User: Here are the two sequences. Binder residues carry the prefix H: (heavy chain) or L: (light chain); residues without a prefix are the target's. Each chain is numbered straight through from 1.
Target, a response regulator transcription factor from Chloroflexota, possibly only one domain of it: MARAEAVLRRVKGKVQQVLTRGAITLNETTGAVTVDDEPVALSQAQMALLATFMRHPNQVLTREQLISLTFSNDFEGFDRAIDSQIARLRKQINRDGREPIQTVYGAGYRFVSEDA
Starting binder, an antibody Fv given as heavy then light variable domain: VH: EVQLQESGPSLVKPSQTLSLTCSVTGDSVTNVIWSWIRKFPGNKLEYMGYIFGDILTFYHPSLKSRISITRDTSKNQYYLQLNSVTTEDTATYYCARFDFDYWGQGTSVTVSS VL: DIVLTQSPATLSVTPGDSVSLSCRASQSVDDELHWYQQKSHESPRLLIKYASELSSGIPSRFSGSGSGTDFTLSINSVETEDFGMYFCQQDYSQVNTFGGGTKLEIK

The two are predicted to dock like this:
Amino acid sequence: MARAEAVLRRVKGKVQQVLTRGAITLNETTGAVTVDDEPVALSQAQMALLATFMRHPNQVLTREQLISLTFSNDFEGFDRAIDSQIARLRKQINRDGREPIQTVYGAGYRFVSEDA
Amino acid sequence: EVQLQESGPSLVKPSQTLSLTCSVTGDSVTNVIWSWIRKFPGNKLEYMGYIFGDILTFYHPSLKSRISITRDTSKNQYYLQLNSVTTEDTATYYCARFDFDYWGQGTSVTVSS
Amino acid sequence: DIVLTQSPATLSVTPGDSVSLSCRASQSVDDELHWYQQKSHESPRLLIKYASELSSGIPSRFSGSGSGTDFTLSINSVETEDFGMYFCQQDYSQVNTFGGGTKLEIK
Repeated sequence: MARAEAVLRRVKGKVQQVLTRGAITLNETTGAVTVDDEPVALSQAQMALLATFMRHPNQVLTREQLISLTFSNDFEGFDRAIDSQIARLRKQINRDGREPIQTVYGAGYRFVSEDA
Repeated sequence: EVQLQESGPSLVKPSQTLSLTCSVTGDSVTNVIWSWIRKFPGNKLEYMGYIFGDILTFYHPSLKSRISITRDTSKNQYYLQLNSVTTEDTATYYCARFDFDYWGQGTSVTVSS
Repeated sequence: DIVLTQSPATLSVTPGDSVSLSCRASQSVDDELHWYQQKSHESPRLLIKYASELSSGIPSRFSGSGSGTDFTLSINSVETEDFGMYFCQQDYSQVNTFGGGTKLEIK
């Protein structure tokens, strides 16, 4: 599996790390996100979750894995919130005909990317 | 029990760099979002930014040229660096955990000649 | 930035009164609106998250309502420990903003 590589860009003398997966672009230095080149408003939790998914494209992640990678070293303190955060994130990044985060019934969630 | 404690200088001269430390006990700074917030005289709160993991950061656009948030997992600390301060940076600085359910007690910083 | 306007700036009440505090956003923030209490010389304390969800350990006399641009924090039968500052905060976007606060004081 070819890994997508972070792109380093210099903007006003600063080096920035940019991830791109299909129509979604994430600047990990600035926290800026676009979908189809249009800015998207994400909360801190949604941003962290998107970054986690974009770093693990096409990988089925269980709720436990998502929480451990994103939100809490204390899994029990966050386990009921993960589905709500996925729903909130989908609301911001889904477009007609494109739903990059898929539910994998009985297993968890997967960020689908053709360029991984 | 999760506890956060800010530490650093209470007085910084204009044009210098403000450096603050947040010491965390009862949790690890590795995978959770860790934030800095400040409260200006007159009770105005400003969200400054966060760190998540090694490289994901967010900085308020008004601060993005001057601010850096970093962490040291071996000390279980995270840090604020604010360059080129002016008197307008005088505030009480707080560190806080995700969803702001845990806050430090705050540290008062005055920027003055 | 999304501007949060809180009203009134000050609310003077007698313990036992019921009150409502308003927060209005300059654009829709859906339900991504949270309420904090800050007493003198203390750090802010989370009361309500996502407009209406009571935070753990917060007394049930606190409640929140609203969505979009208009939000309300209600305190049923104010107690003496409730006096202090109340702030709303949005995290609809990563450029989080806070309202200017409402001071709840004894009449």
Where does the binder sit?

Reply: On a face built around the target helix from Gln44 to Arg55. The heavy chain covers that helix, the nearby strand and loop around Glu28, and the stretch from Ser68 to Asp74. The light chain covers Ala41 to Gln46 and reaches Gln85, Arg88 and Lys91. Both the structures and the verdicts here are computed: a prediction model's interface score, not a laboratory assay, settles each comparison.

User: The first design puts leucine in place of H:Thr57 and arginine in place of H:Phe58. Does it make the binder stick better to the target?

Reply: H:Thr57 pairs backbone to backbone with Glu28, and its side chain hydrogen-bonds to the backbone of Thr29. H:Phe58 only grazes Thr30. The prediction is no: binding gets far worse. The model can't place either new residue reliably. Leucine has no polar group to replace threonine's side-chain hydrogen bond, which probably contributes, but the share due to arginine is unknown.

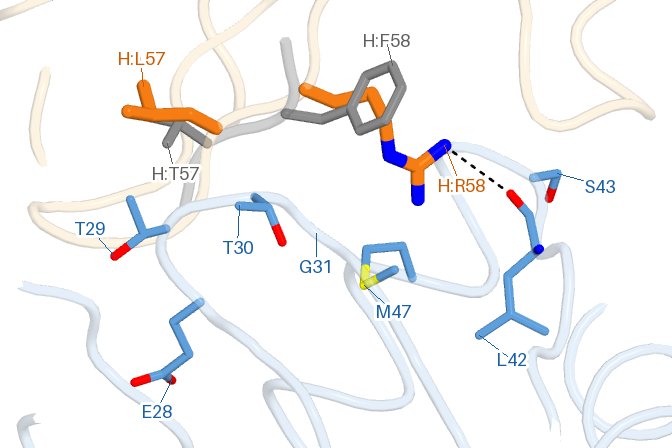
Leucine in place of H:Thr57 and arginine in place of H:Phe58, near Glu28, Thr29 and Thr30; old side chains are gray, new ones orange and target residues blue. These views use one predicted model apiece and draw its polar contacts as dashes; the description keeps to bonds found in a majority of the models.

User: Back to the starting binder, then. The next design has phenylalanine in place of H:Asn31, leucine in place of H:Tyr59 and threonine in place of L:Tyr50. Is it a better binder?

Reply: H:Asn31 hydrogen-bonds to the backbone of Ser68 and to Asn73. H:Tyr59 has no steady contact. L:Tyr50 hydrogen-bonds to Gln85 and lies against Arg88. The model expects a much worse one, with no dependable position for the new side chains. Phenylalanine can't make the hydrogen bonds asparagine made, a plausible part of the loss, though three replacements share it.

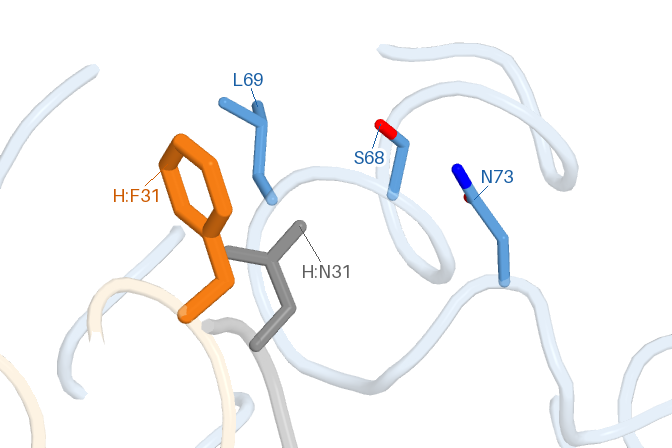
Phenylalanine in place of H:Asn31, near Ser68, Leu69 and Asn73.

User: How is the thermodynamic favourability of binding affected by leucine in place of H:Asp27 together with glutamate in place of L:Gln94?

Reply: H:Asp27 merely brushes Asn73. L:Gln94 does more: its side chain bonds to the backbone of Gly31, its backbone pairs with Leu42, and it rests on Met47. Predicted favourability goes down, and by a lot. The new contacts are unresolved. Glutamate is close to glutamine in size but adds a negative charge, which may suit this spot poorly; the pair doesn't separate that from the change at H:27.

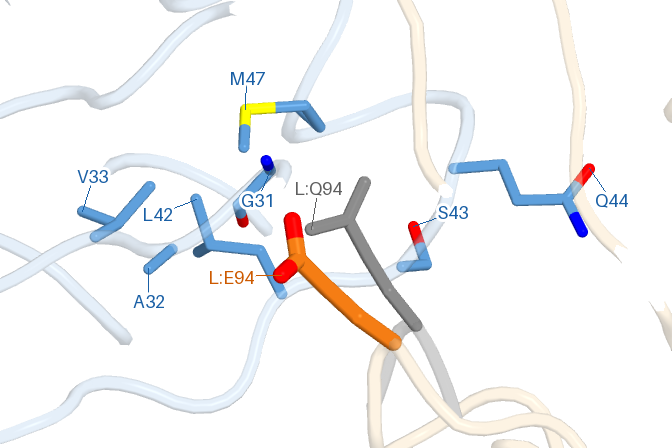
Glutamate in place of L:Gln94, laid onto the earlier design's pose, near Gly31, Leu42 and Met47.

User: Is the design with asparagine in place of L:Asp30 and histidine in place of L:Tyr50 likely to hurt the interaction?

Reply: L:Asp30 forms a salt bridge with Lys91, while L:Tyr50 bonds to Gln85 and lies against Arg88. Yes, the model expects serious harm, and it offers no trustworthy pose for the replacements. Asparagine is neutral, so the charge pairing with Lys91 can't survive; that is one likely cost, with histidine's effect left open.

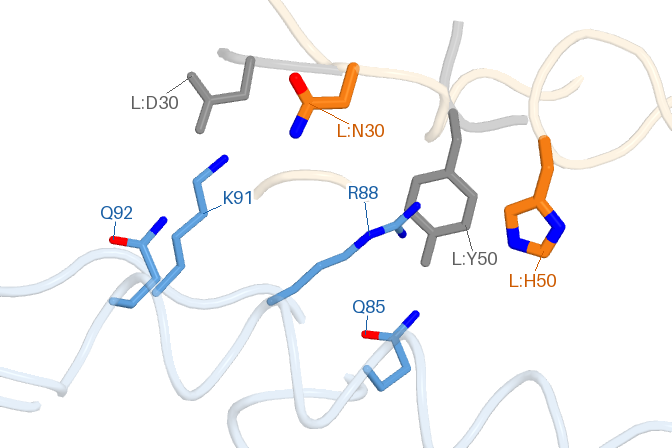
Asparagine in place of L:Asp30 and histidine in place of L:Tyr50, near Gln85, Arg88 and Lys91.

User: The starting binder is still the running best. Does tryptophan in place of H:Tyr50, with methionine in place of H:Phe52, make it stick better?

Reply: H:Tyr50 rests on Gln44, and H:Phe52 on Ala48 and Thr70. No, predicted binding becomes far worse. Neither new side chain is placed with confidence. Both differ in size and shape from the originals, so a poorer fit against the helix is possible, but the contacts don't show which one matters.

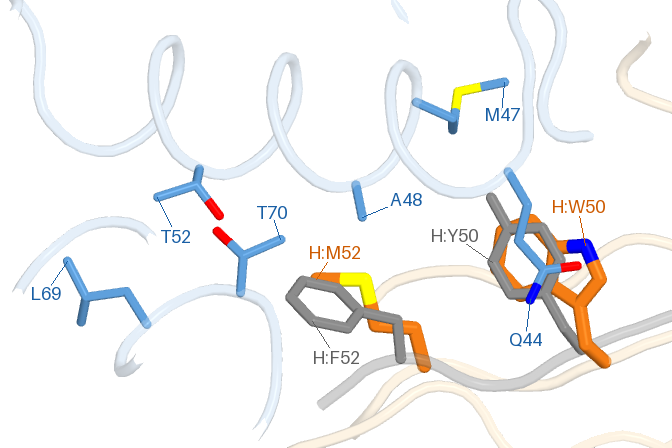
Tryptophan in place of H:Tyr50 and methionine in place of H:Phe52, near Gln44, Ala48 and Thr70.

User: Next come serine in place of H:Thr30, arginine in place of H:Leu56 and glycine in place of H:Phe98. Does this design make a better binder?

Reply: H:Thr30 has no steady contact. H:Leu56 packs against Glu28 and Met47, and H:Phe98 against Ala45, Phe71 and Phe78. The prediction is a far worse binder, again without a reliable pose. Glycine has no side chain to fill phenylalanine's place among those target residues, so lost packing is a reasonable suspicion, not an isolated cause.

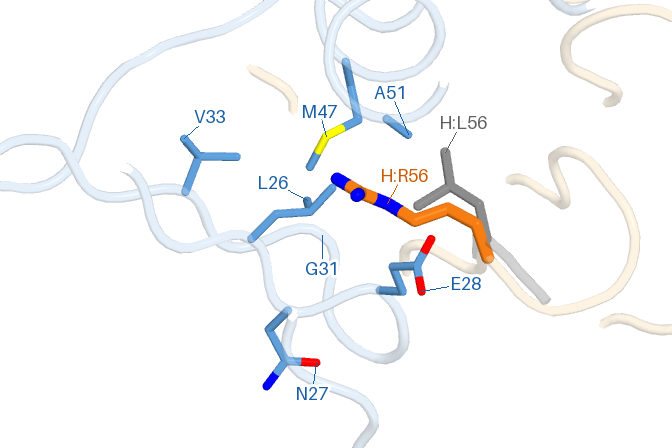
Arginine in place of H:Leu56, laid onto the earlier design's pose, near Glu28 and Met47.

User: What happens to the favourability of binding with asparagine in place of H:Tyr50 and tyrosine in place of H:Phe52?

Reply: The old contacts are Gln44 for H:Tyr50, and Ala48 and Thr70 for H:Phe52. It goes down in the prediction, a plain loss. The new contacts can't be read. Asparagine is smaller than tyrosine and lacks its ring, so it may cover Gln44 less well; tyrosine at H:52 also adds a polar group beside Ala48. The two effects stay tangled.

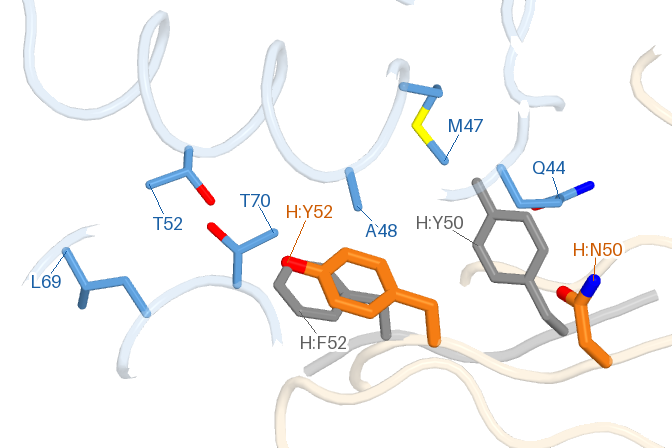
Asparagine in place of H:Tyr50 and tyrosine in place of H:Phe52, near Gln44, Ala48 and Thr70.

User: Now asparagine in place of H:Val32, tyrosine in place of L:Glu32 and threonine in place of L:Ser93. Is this design likely to hurt the interaction?

Reply: H:Val32 packs on Phe71 and Ser72. L:Glu32 hydrogen-bonds to Gln46 and forms a salt bridge with Arg88. L:Ser93 skims Ala41 and Leu42. No, it should actually help, and the predicted gain is large. All three replacements are carried forward in the new running best.

H:Asn32 still packs on Phe71, and now hydrogen-bonds to Ser72 and pairs through its backbone with Thr70. L:Tyr32 keeps the bond to Gln46 and swaps the salt bridge for packing on Arg88, which L:Tyr92 now touches too. L:Thr93 remains a light contact. Asparagine's polarity probably suits Ser72 better than valine does, but the credit belongs to the trio.

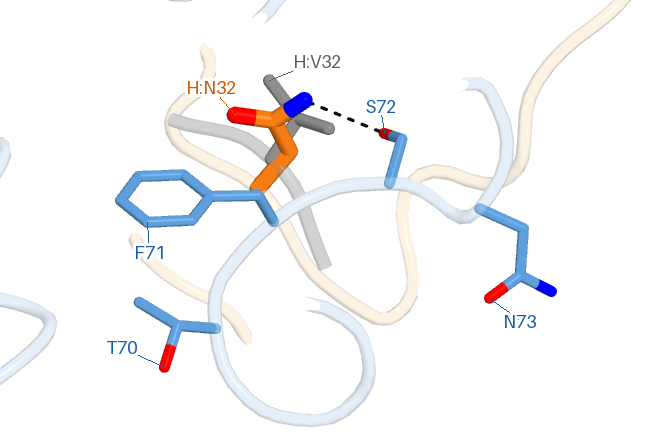
Asparagine in place of H:Val32, near Thr70, Phe71 and Ser72.

User: From that running best, does lysine in place of H:Tyr50, with phenylalanine in place of H:Asp101, improve binding?

Reply: H:Tyr50 rests on Gln44; H:Asp101 has no steady contact. No, binding is predicted to be worse. Lysine still rests on Gln44, and H:Phe101 just reaches Gly77. Elsewhere, H:Ile33 loses Ala48 and H:Leu56 loses Glu28 and Met47, while H:Phe52 gains Met47 and H:Ile55 gains Thr29 and Thr30. With contacts both lost and gained, the map doesn't clearly explain the drop.

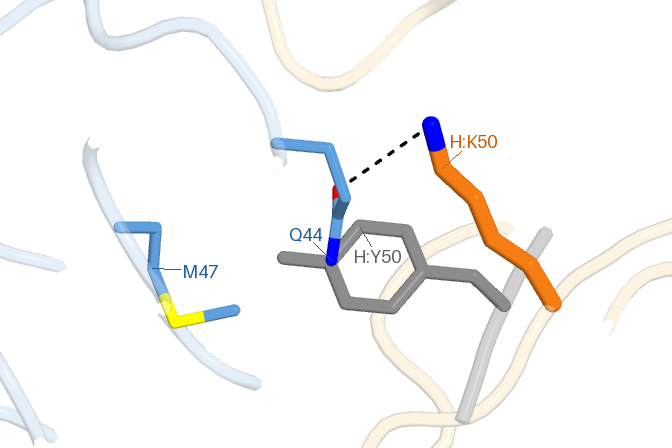
Lysine in place of H:Tyr50, near Gln44 and Met47.

User: Does arginine in place of H:Asn31, with valine in place of H:Asp101, make this a better binder?

Reply: In the running best, H:Asn31 bonds to the backbone of Ser68 and packs on Leu69. H:Asp101 touches nothing steadily. Yes, the model predicts a better one, and both replacements are kept. H:Arg31 retains the bond to the Ser68 backbone, and H:Val101 still makes no steady contact. The visible gains lie elsewhere: H:Tyr47 bonds to and packs on Gln44, and H:Phe52 adds Ala51, while H:Phe98 gives up Gln44. The direct contacts of the two new residues don't account for the improvement.

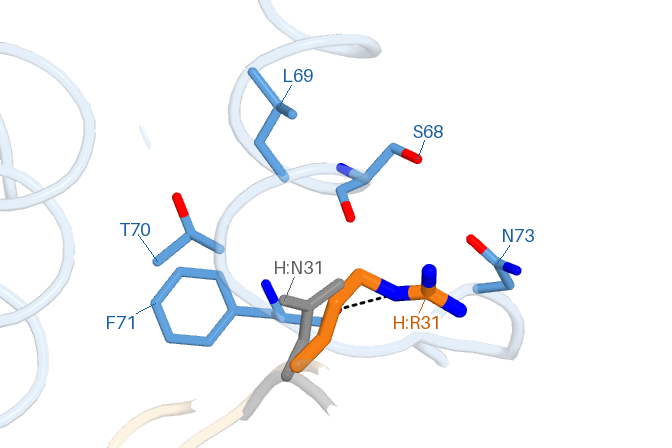
Arginine in place of H:Asn31, near Ser68, Leu69 and Asn73.

User: How does favourability respond to valine in place of H:Asn32, asparagine in place of L:Asp31 and isoleucine in place of L:Glu53?

Reply: H:Asn32 has its contacts with Thr70, Phe71 and Ser72, and both light-chain acids form salt bridges with Arg80. It is predicted to go far down. H:Val32 keeps only packing on Phe71 and Ser72, L:Asn31 bonds to Arg88 instead, and L:Ile53 touches nothing steadily. L:Asp91 and L:Asn96 also lose their contacts with Ser43 and Gln44. Removing two negative charges facing a positive arginine is a likely cost, alongside the hydrogen bonds lost at H:32.

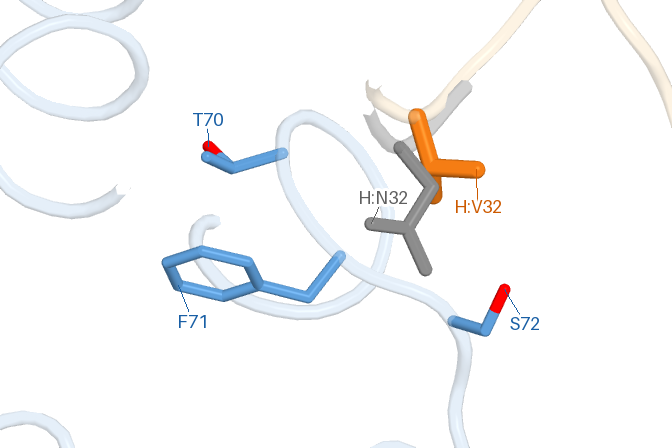
Valine in place of H:Asn32, near Thr70, Phe71 and Ser72.

User: Would asparagine in place of H:Arg31, glutamate in place of H:Phe52 and leucine in place of L:Asn96 hurt the interaction?

Reply: H:Arg31 bonds to the backbone of Ser68, H:Phe52 packs on Ala48, Ala51 and Thr70, and L:Asn96 bonds to Gln44. Yes, the predicted damage is large, and the new side chains have no dependable placement. Glutamate puts a charge where an aromatic ring meets two alanines, a probable mismatch, though the other two replacements may also contribute.

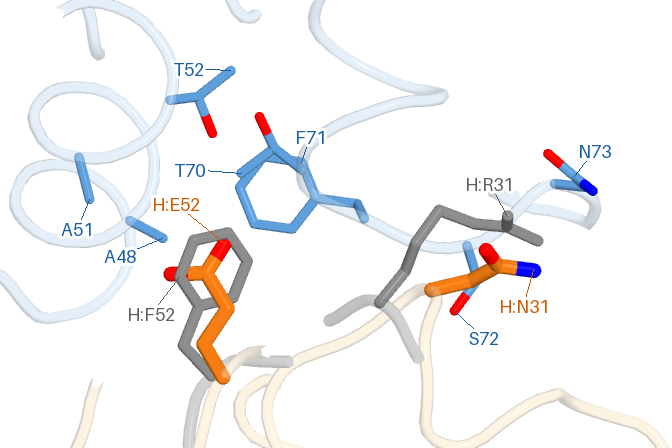
Asparagine in place of H:Arg31 and glutamate in place of H:Phe52, laid onto the earlier design's pose, near Ala48, Ala51 and Thr70.

User: Does the running best stick better with valine in place of H:Leu56, histidine in place of L:Tyr92 and asparagine in place of L:Thr93?

Reply: H:Leu56 packs on Glu28 and Met47, L:Tyr92 packs on Arg88 and bonds to it through its backbone, and L:Thr93 packs on Ala41. No, the model makes binding worse. All three new residues make only light contacts, histidine no longer reaches Arg88, and L:Asp91 loses Ser43 and Gln44. Valine is shorter than leucine, which fits its weaker packing, but the whole set shares the loss.

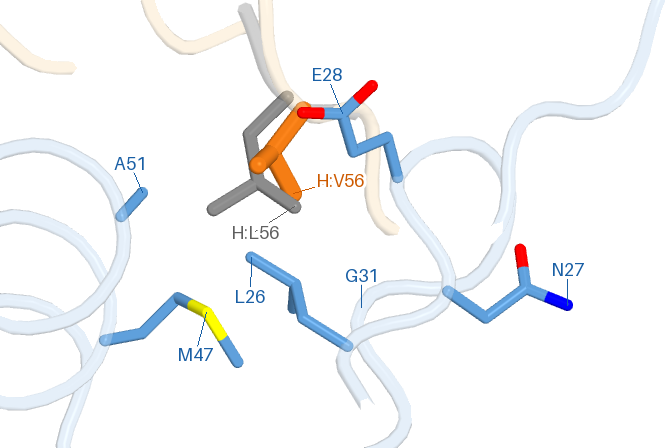
Valine in place of H:Leu56, near Glu28, Met47 and Ala51.

User: Is the binder better with leucine in place of H:Phe52, aspartate in place of L:Tyr32 and tyrosine in place of L:Asp91?

Reply: H:Phe52 packs on Ala48, Ala51 and Thr70. L:Tyr32 packs on Ser43 and Arg88 and bonds to Gln46. L:Asp91 packs on Ser43 and bonds to the backbone of Gln44. No, a worse one is predicted. H:Leu52 keeps only Ala48; L:Asp32 gains a salt bridge with Arg88 but drops Gln46 and Ser43; L:Tyr91 has just a faint touch on Ser43 and Gln44. Leucine is smaller than phenylalanine, consistent with its narrower packing. One new salt bridge evidently doesn't offset the combined losses.

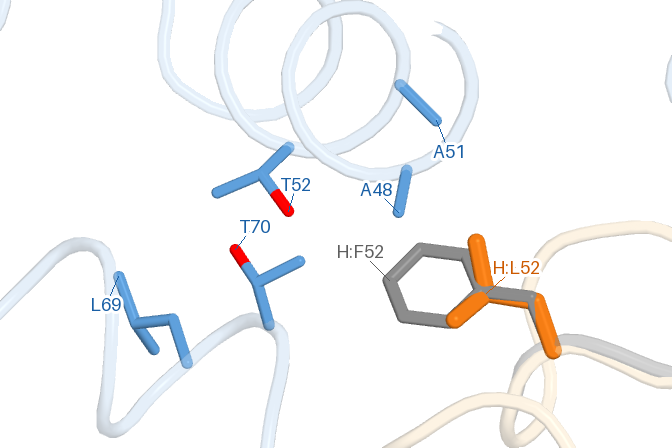
Leucine in place of H:Phe52, near Ala48, Ala51 and Thr70.

User: And how is favourability affected by serine in place of H:Tyr50 and methionine in place of H:Ile55?

Reply: H:Tyr50 packs on Gln44 and H:Ile55 on Arg55. The prediction has it going down, plainly. H:Ser50 hydrogen-bonds to Gln44, and H:Met55 shifts to Gln17. H:Phe58 gains Gln44 and Met47, but H:Phe52 loses Ala51 and H:Thr57 loses its backbone pairing with Glu28. Serine is too small to replace tyrosine's packing, a likely part of the decline.

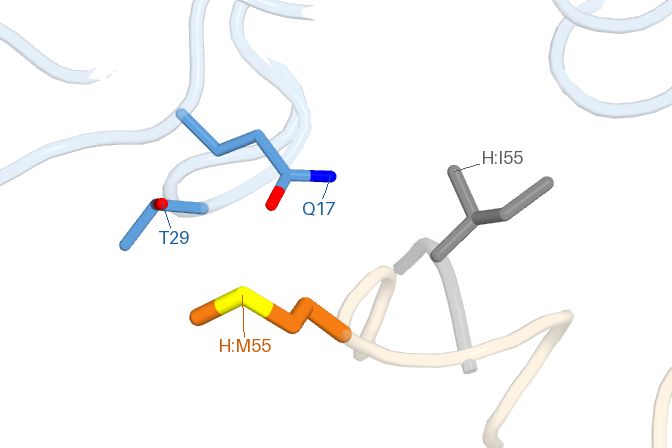
Methionine in place of H:Ile55, with the old binder laid onto the new pose, near Gln17 and Thr29.

User: Which design is the best overall?

Reply: The one with H:Arg31 and H:Val101 added to H:Asn32, L:Tyr32 and L:Thr93. It is predicted to be far better than the starting binder, though whether it really binds is unknown.
Best design, heavy then light variable domain: VH: EVQLQESGPSLVKPSQTLSLTCSVTGDSVTRNIWSWIRKFPGNKLEYMGYIFGDILTFYHPSLKSRISITRDTSKNQYYLQLNSVTTEDTATYYCARFDFVYWGQGTSVTVSS VL: DIVLTQSPATLSVTPGDSVSLSCRASQSVDDYLHWYQQKSHESPRLLIKYASELSSGIPSRFSGSGSGTDFTLSINSVETEDFGMYFCQQDYTQVNTFGGGTKLEIK

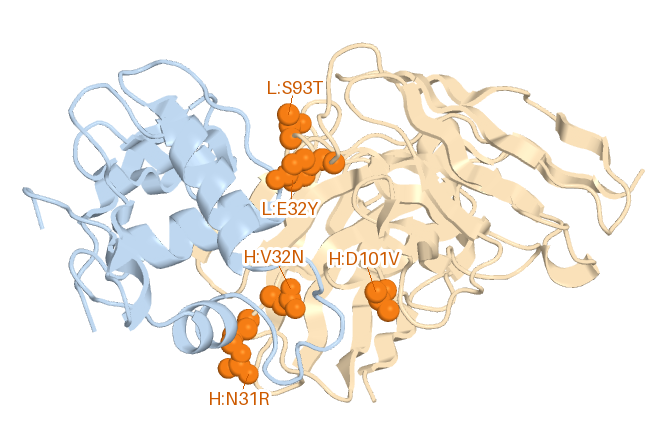
The whole complex, target pale blue and binder pale orange, with side chains that differ from the start as orange spheres.

User: So what does this target want from a binder?

Reply: Every design combines replacements, so these are leanings in the predictions, not proven rules.

Against the helix, they favor keeping the aromatic residues H:Tyr50 at Gln44 and H:Phe52 at Ala48, Ala51 and Thr70. Every design that changes either one loses, whether the newcomer is smaller, polar, charged or, at H:50, a larger ring. H:Leu56 and H:Phe98 are best left as greasy packing residues, and H:Thr57 as a small polar one.

Along Ser68 to Ser72, they favor side chains that can hydrogen-bond: arginine at H:31 and asparagine at H:32. Phenylalanine at H:31 and a return to valine at H:32 both appear in much weaker designs.

On the light chain, they favor acids at L:31 and L:53 facing Arg80, and tyrosine at L:32, which meets both Gln46 and Arg88. L:Tyr50, L:Asp91, L:Tyr92, L:Gln94 and L:Asn96 also look worth keeping, since each is changed only in losing designs. What to avoid is neutralizing the acids near target arginines, placing charge against the alanine-lined helix, or trimming its large packing side chains.